# Nanobody side chains at the surface of a B3 domain

The site on this B3 domain-containing protein from Forsythieae posed a problem of mixed chemistry. Aromatic and aliphatic side chains lay close to lysines and arginines, across strands, loops and a short helical stretch. A binder had to cover the nonpolar surface without stranding charged groups away from water or a partner.

The target sequence, possibly one domain of the full protein: MDTDQGKNIVLLGDKPLAAEFHRQSFFKVLLCDANFEQVRIPSGFLLHAQVTEEPFGVRTLTGPSGHKWKVKLSIEGKNIYIKDGWQRFYRENSLKDYDFLVFRQCGNFNFDVQIFDKRGVEKTNR

The starting binder, a 122-residue nanobody: QVQLQESGGGLVQPGGSLRLSCSASGSVDGIVMMGWYRQALGKQRELVANIEIDGDTNYIDSVKGRFTISRDNAKNMVYLQMNSLKPEDTAVYFCNAVQFLLFPRPHLDIYWGQGTQVTVSS

Folding the sequences together gives this model.
Amino acid sequence: MDTDQGKNIVLLGDKPLAAEFHRQSFFKVLLCDANFEQVRIPSGFLLHAQVTEEPFGVRTLTGPSGHKWKVKLSIEGKNIYIKDGWQRFYRENSLKDYDFLVFRQCGNFNFDVQIFDKRGVEKTNR
Amino acid sequence: QVQLQESGGGLVQPGGSLRLSCSASGSVDGIVMMGWYRQALGKQRELVANIEIDGDTNYIDSVKGRFTISRDNAKNMVYLQMNSLKPEDTAVYFCNAVQFLLFPRPHLDIYWGQGTQVTVSS
């Protein structure tokens, strides 16, 4: 599965910074009944993530407009979830079934989040 | 295109078990999620369980502890083991697959099976 969502072409988003082509990322398709309460960080991402801190404490999701949402991670066995604060992100970005998200690492467990509807149209006013 | 074929439905007494299977065939590259939905007579289709390509699973509360979803990625199969069945589980069960495709731009295609009837009655 391709974890490099930013593309190597001059293209995607028209501002390809070299660092963005190599940022660790993961992808989620949303269903309200499954993901409204929390979102699991995939184990494949965790194996390759560049982290220097424990997953505790307040973390930041930065949306397409640059707005920041504070979240906390929850650890359940070997699984790490984005949990406290996630519902507010979900509601305030008007996420719907089959929207899909790309989480791009911004150091440790902070993420830039791009949001798309199921047809691939980016949601940028949230 | 992805074709989904369900099997394993049937009539069972309360407390019994059934195992549903769903195979995906055709252009199956890029399937990122498979799952089961159900629709009881007169009700809207609802999620029952899904499994993501990395193995993460989700269940609705009414089936937790009774139903188990599993996936065989090599065979593009998904299974729903349904134990301790109740009359409330009576519904048509539909297999679902979500495929992520890159061309002409990143997007999702969503596929449904024809459904298989599960009936739980004394």

Residues are numbered sequentially along each chain, not by an antibody scheme, and every swap was made in the binder. All structures and binding outcomes were computed, and none was checked by experiment.

## 1. F103Y

The first swap added a hydroxyl to F103, a CDR3 residue with no steady target contact. The binder carrying F103Y was predicted to outperform the starting design, and it became the best design so far. Y103 made no steady contact either, and binder V32 lost its packing on target F27. The contacts did not explain the gain.

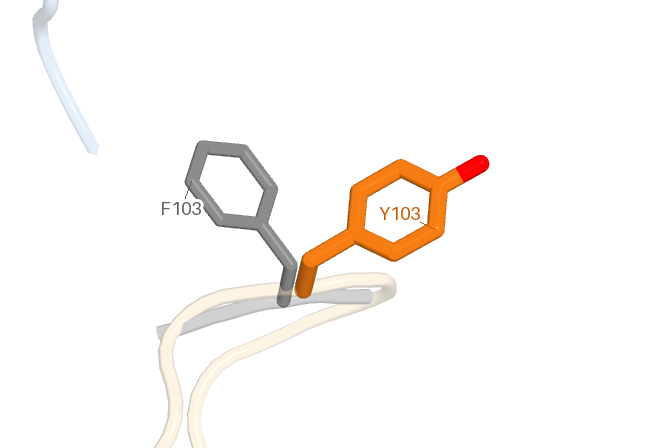
F103Y, with the old side chain gray and the new one orange; target residues, blue in close-ups, are too distant to be drawn here. Only one of the repeated predictions is pictured each time, with dashes for its possible hydrogen bonds; the text counts only contacts that most of the models share.

## 2. F100T

Binder F100, in CDR3, packed against target L17, F27 and the target's own F100. As a result of F100T, predicted affinity fell sharply, and the swap was dropped. Threonine made no steady contact, although binder V32 returned to target F27. A small, partly polar side chain probably could not cover this hydrophobic patch as the ring had.

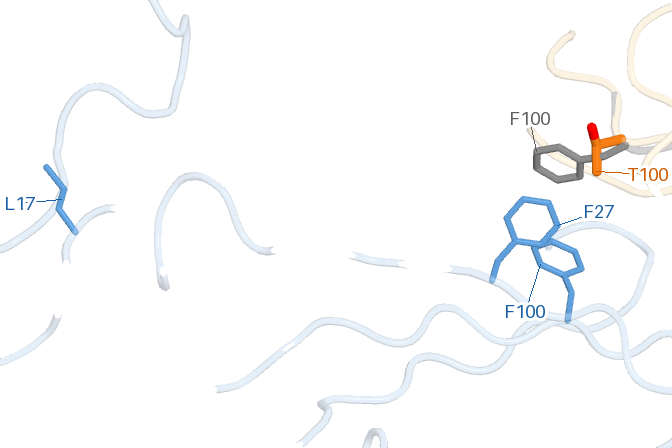
F100T beside target L17, F27 and F100.

## 3. D56Q

In CDR2, D56 formed salt bridges with target K28 and R40 and also packed on R40. After D56Q, modelled affinity was lower, so aspartate stayed. Glutamine hydrogen-bonded to both residues and still lay against R40, while binder P106 lost contact with target L12. Neutral hydrogen bonds were apparently a poor substitute for a negative charge between two cations.

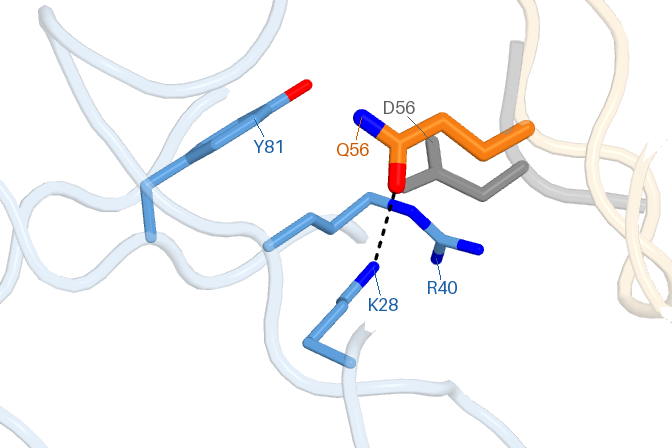
D56Q with target K28, R40 and Y81.

## 4. H107D

H107, in CDR3, rested against target R119. The binder carrying H107D was predicted to fall far short of the best design so far and was set aside. It could not be placed on the target with confidence, so no new contacts could be read. A carboxylate might seem a natural partner for arginine, but the histidine ring may have supplied a fit that charge could not replace.

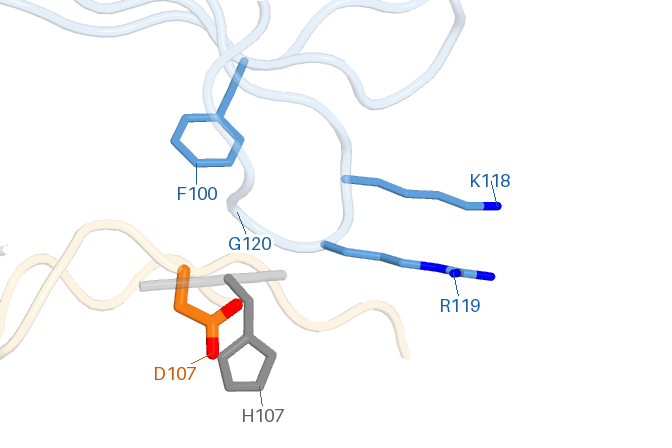
H107D near target F100, K118, R119 and G120.

## 5. N50Q

N50, in CDR2, only grazed target L31 and A34. With N50Q, which lengthened the amide by one methylene, computed affinity dropped steeply, and asparagine was retained. Glutamine brushed the same residues just as lightly, and binder P106 lost target L12. Such faint contacts hardly accounted for the size of the loss, though the longer side chain may have disturbed its binder neighbors.

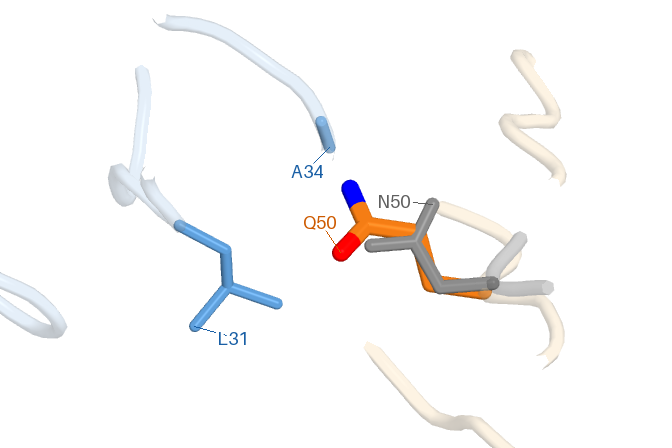
N50Q next to target L31 and A34.

## 6. L102E

L102, in CDR3, packed on V10 in a target loop. After L102E, predicted affinity was about the same, and the swap was not adopted. Glutamate had no steady target contact. The leucine's packing therefore seemed to contribute little, and the new charge could probably remain in water.

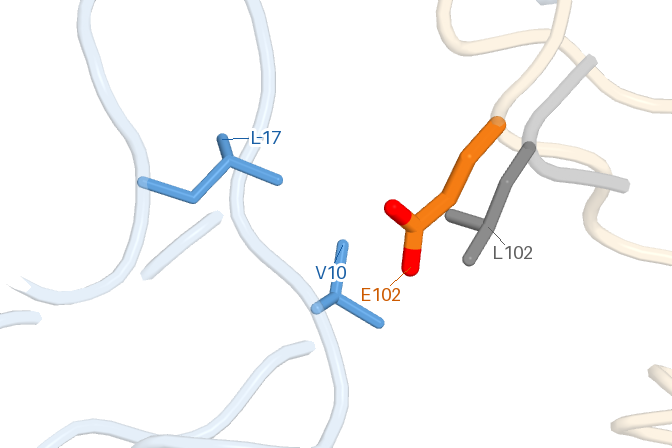
L102E with target V10 and L17.

## 7. L108V

L108, in CDR3, packed on target V29, Y98, F100 and K118 and shared a backbone-to-backbone hydrogen bond with K118. The L108V binder was predicted to underperform the best design so far, so leucine stayed. Valine kept all those contacts except Y98, and binder P106 traded target L12 for target F100. The shorter side chain probably lacked the reach to fill the space beside the tyrosine.

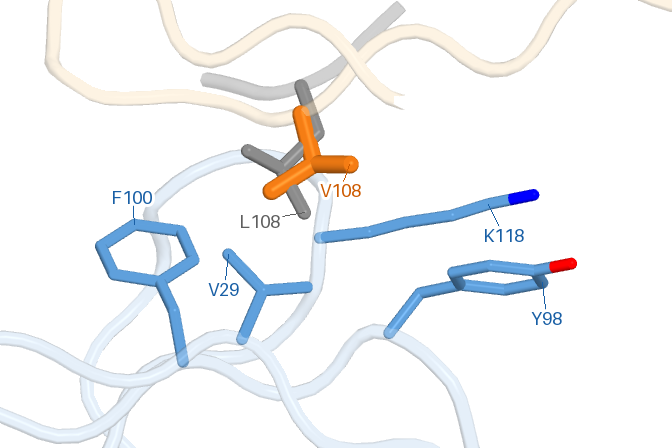
L108V among target V29, Y98, F100 and K118.

## 8. N58R

N58, in CDR2, lay against A34 in the target's helical stretch. As a result of N58R, modelled affinity decreased, and the swap was discarded. Arginine still packed on A34 and added a hydrogen bond to its backbone, while binder P106 lost target L12. The extra bond may not have repaid the cost of placing a long, charged side chain there.

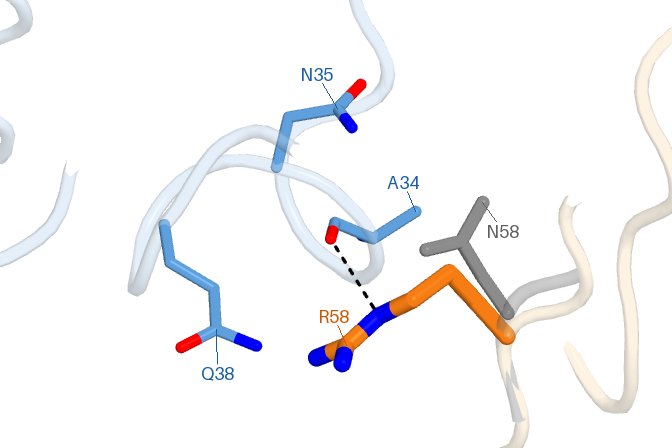
N58R near target A34, N35 and Q38.

## 9. N58K

This round replaced the same asparagine, which packed on target A34, with lysine. After N58K, computed affinity was lower, and N58 remained. Lysine preserved the A34 contact and added none. Since arginine had also lost ground, the likely liability was what the two shared, a positive charge on a long chain, facing a site that already bore cations.

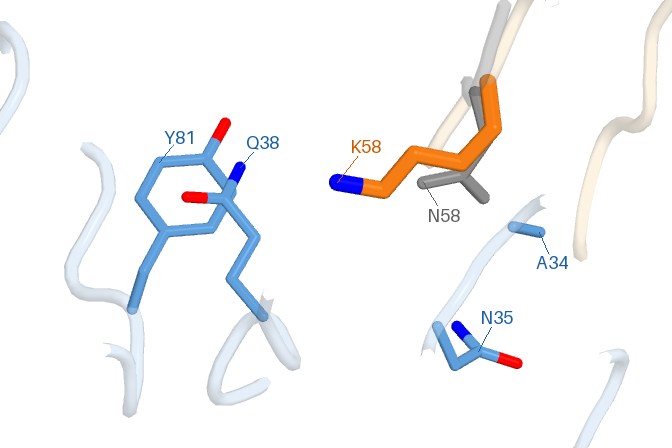
N58K with target A34, N35, Q38 and Y81.

## 10. D54S

D54, in CDR2, formed a salt bridge with target R40. The binder carrying D54S was predicted to bind far more weakly than the best design so far and was not kept. Serine made no steady contact, and binder P106 lost target L12. The carboxylate appeared to be a major anchor that a short, neutral hydroxyl could not replace.

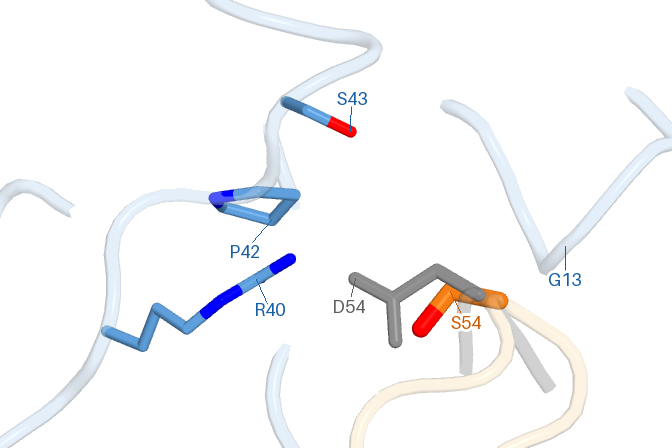
D54S near target G13, R40, P42 and S43.

## 11. L102K

Lysine next replaced the CDR3 leucine that packed on target V10. With L102K, predicted affinity roughly held, and the best design so far was unchanged. Lysine made no steady contact, the binder shifted on the target, and binder P106 lost target L12. Tolerance of either charge suggested an exposed position. The result also argued against blaming other losses on the P106 contact alone.

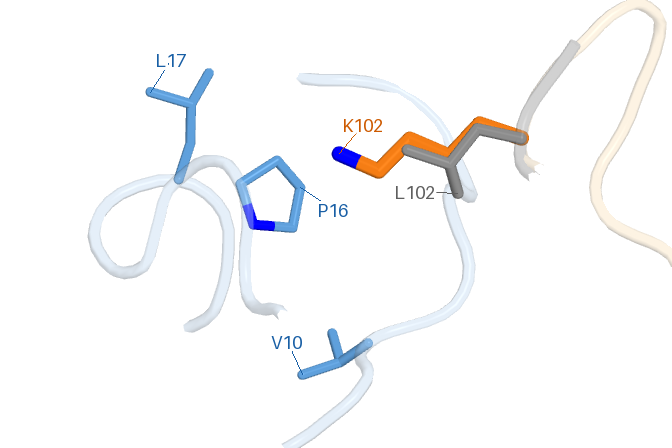
L102K with target V10, P16 and L17.

## 12. D54Y

Tyrosine took the place of D54, the CDR2 salt-bridge partner of target R40. After D54Y, modelled affinity was much lower, and aspartate stayed. The ring found no steady contact; elsewhere, binder V32 regained target F27 and binder P106 lost target L12. A small and a large neutral residue had now both fared badly, which pointed to the missing charge more than to size.

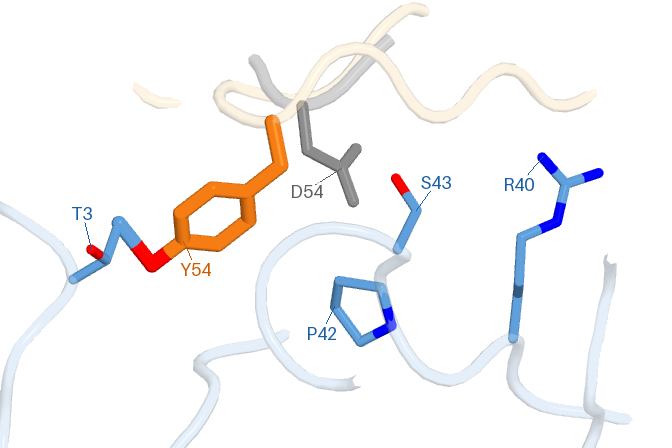
D54Y near target T3, R40, P42 and S43.

## 13. I110T

I110, in CDR3, packed on target Y98. The I110T binder was predicted to trail the best design so far by a wide margin, and the swap was dropped. The model gave no reliable placement for it. Threonine kept the branched shape but was smaller and more polar, so lost hydrophobic cover on Y98 was a plausible cause, though no contacts could confirm it.

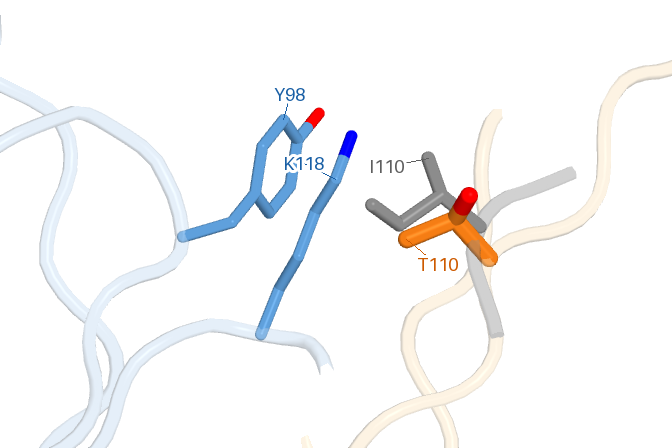
I110T beside target Y98 and K118.

## 14. L102F

This swap put an aromatic ring at L102, the CDR3 residue touching target V10. As a result of L102F, computed affinity decreased, so leucine was kept. Phenylalanine made only glancing contact with V10. Glutamate and lysine had given up that packing without penalty, so the cost more likely came from accommodating a rigid, bulky ring.

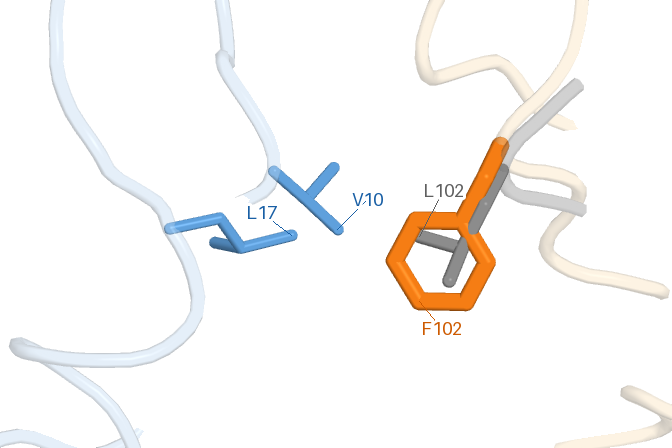
L102F with target V10 and L17.

## 15. H107S

Serine replaced H107, the CDR3 histidine lying against target R119. After H107S, predicted affinity was far lower, and histidine was retained. Serine still touched R119, while binder V32 regained target F27 and binder P106 lost target L12. Taken with the aspartate result, this suggested that mere contact was not enough and that the imidazole's broad face mattered, against the arginine or in shaping the loop.

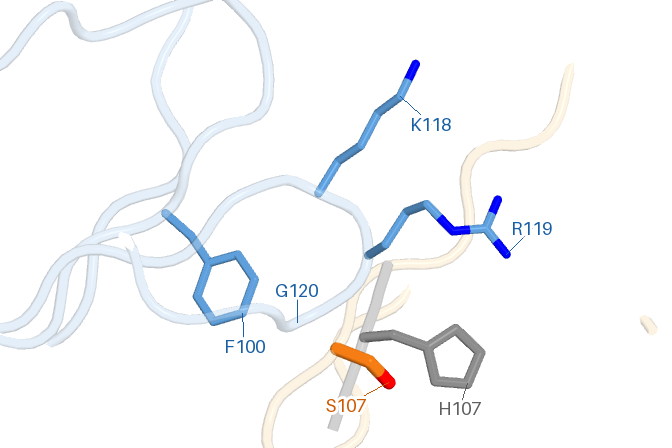
H107S near target F100, K118, R119 and G120.

## 16. F100I

Isoleucine was tried in place of binder F100, whose ring packed on target L17, F27 and F100. The binder carrying F100I was predicted to underperform the best design so far and was set aside. Isoleucine kept target F27 and reached L12 but lost the other two partners, and binder V32 regained F27. The loss was milder than with threonine, suggesting that hydrophobicity helped but that spanning the patch took a ring.

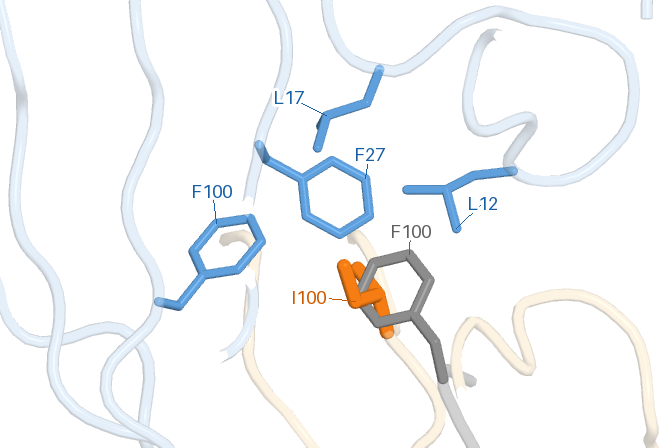
F100I among target L12, L17, F27 and F100.

## 17. N58Q

Glutamine replaced N58, the CDR2 asparagine resting on target A34. As a result of N58Q, predicted affinity increased, and this became the best design so far. Q58 still packed on A34, and binder N50 now packed on target L31. A slightly longer amide, without the charge of arginine or lysine, may have let CDR2 settle more closely on the target.

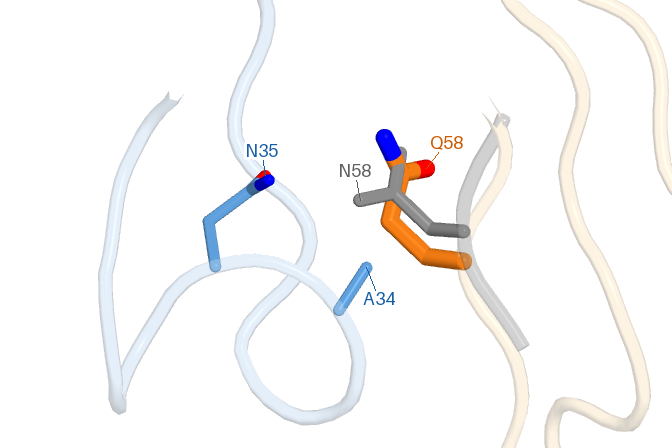
N58Q beside target A34 and N35.

## The resulting design

The best design overall carried F103Y/N58Q. It was predicted to bind far better than the starting nanobody, although its modelled interface was only moderately confident.

Its sequence: QVQLQESGGGLVQPGGSLRLSCSASGSVDGIVMMGWYRQALGKQRELVANIEIDGDTQYIDSVKGRFTISRDNAKNMVYLQMNSLKPEDTAVYFCNAVQFLLYPRPHLDIYWGQGTQVTVSS

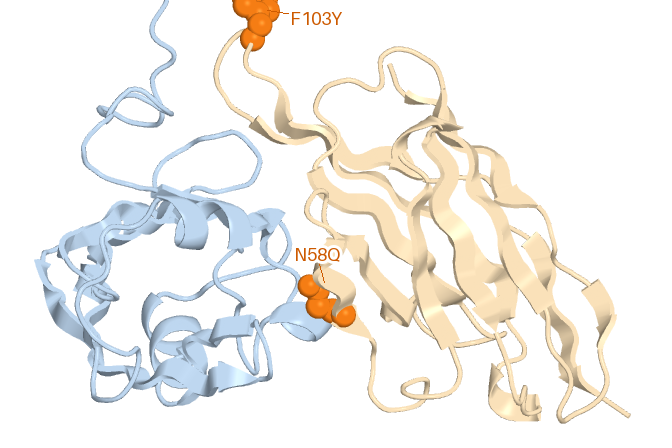
The whole final complex, with the target pale blue, the binder pale orange and the side chains that differ from the start as orange spheres.

## What the target wanted from a binder

The predictions favored an acidic CDR2 facing the target's cations, with binder D54 paired with R40 and binder D56 with both K28 and R40. Every neutral replacement tried at those positions weakened predicted binding. Binder E52 also paired with target K28 but was never varied. Nearby, the binder did best with asparagine at 50 and glutamine at 58, and worse with glutamine at 50 or a cation at 58.

In CDR3, the predictions favored full-sized side chains: phenylalanine at 100 against target F27 and F100, histidine at 107 against target R119, and leucine at 108 and isoleucine at 110 against target Y98. Smaller residues were disfavored at all four, most strongly when polar. Binder position 102 accepted leucine or either charge but did worse with phenylalanine, and tyrosine was preferred at 103 for reasons the contacts left open.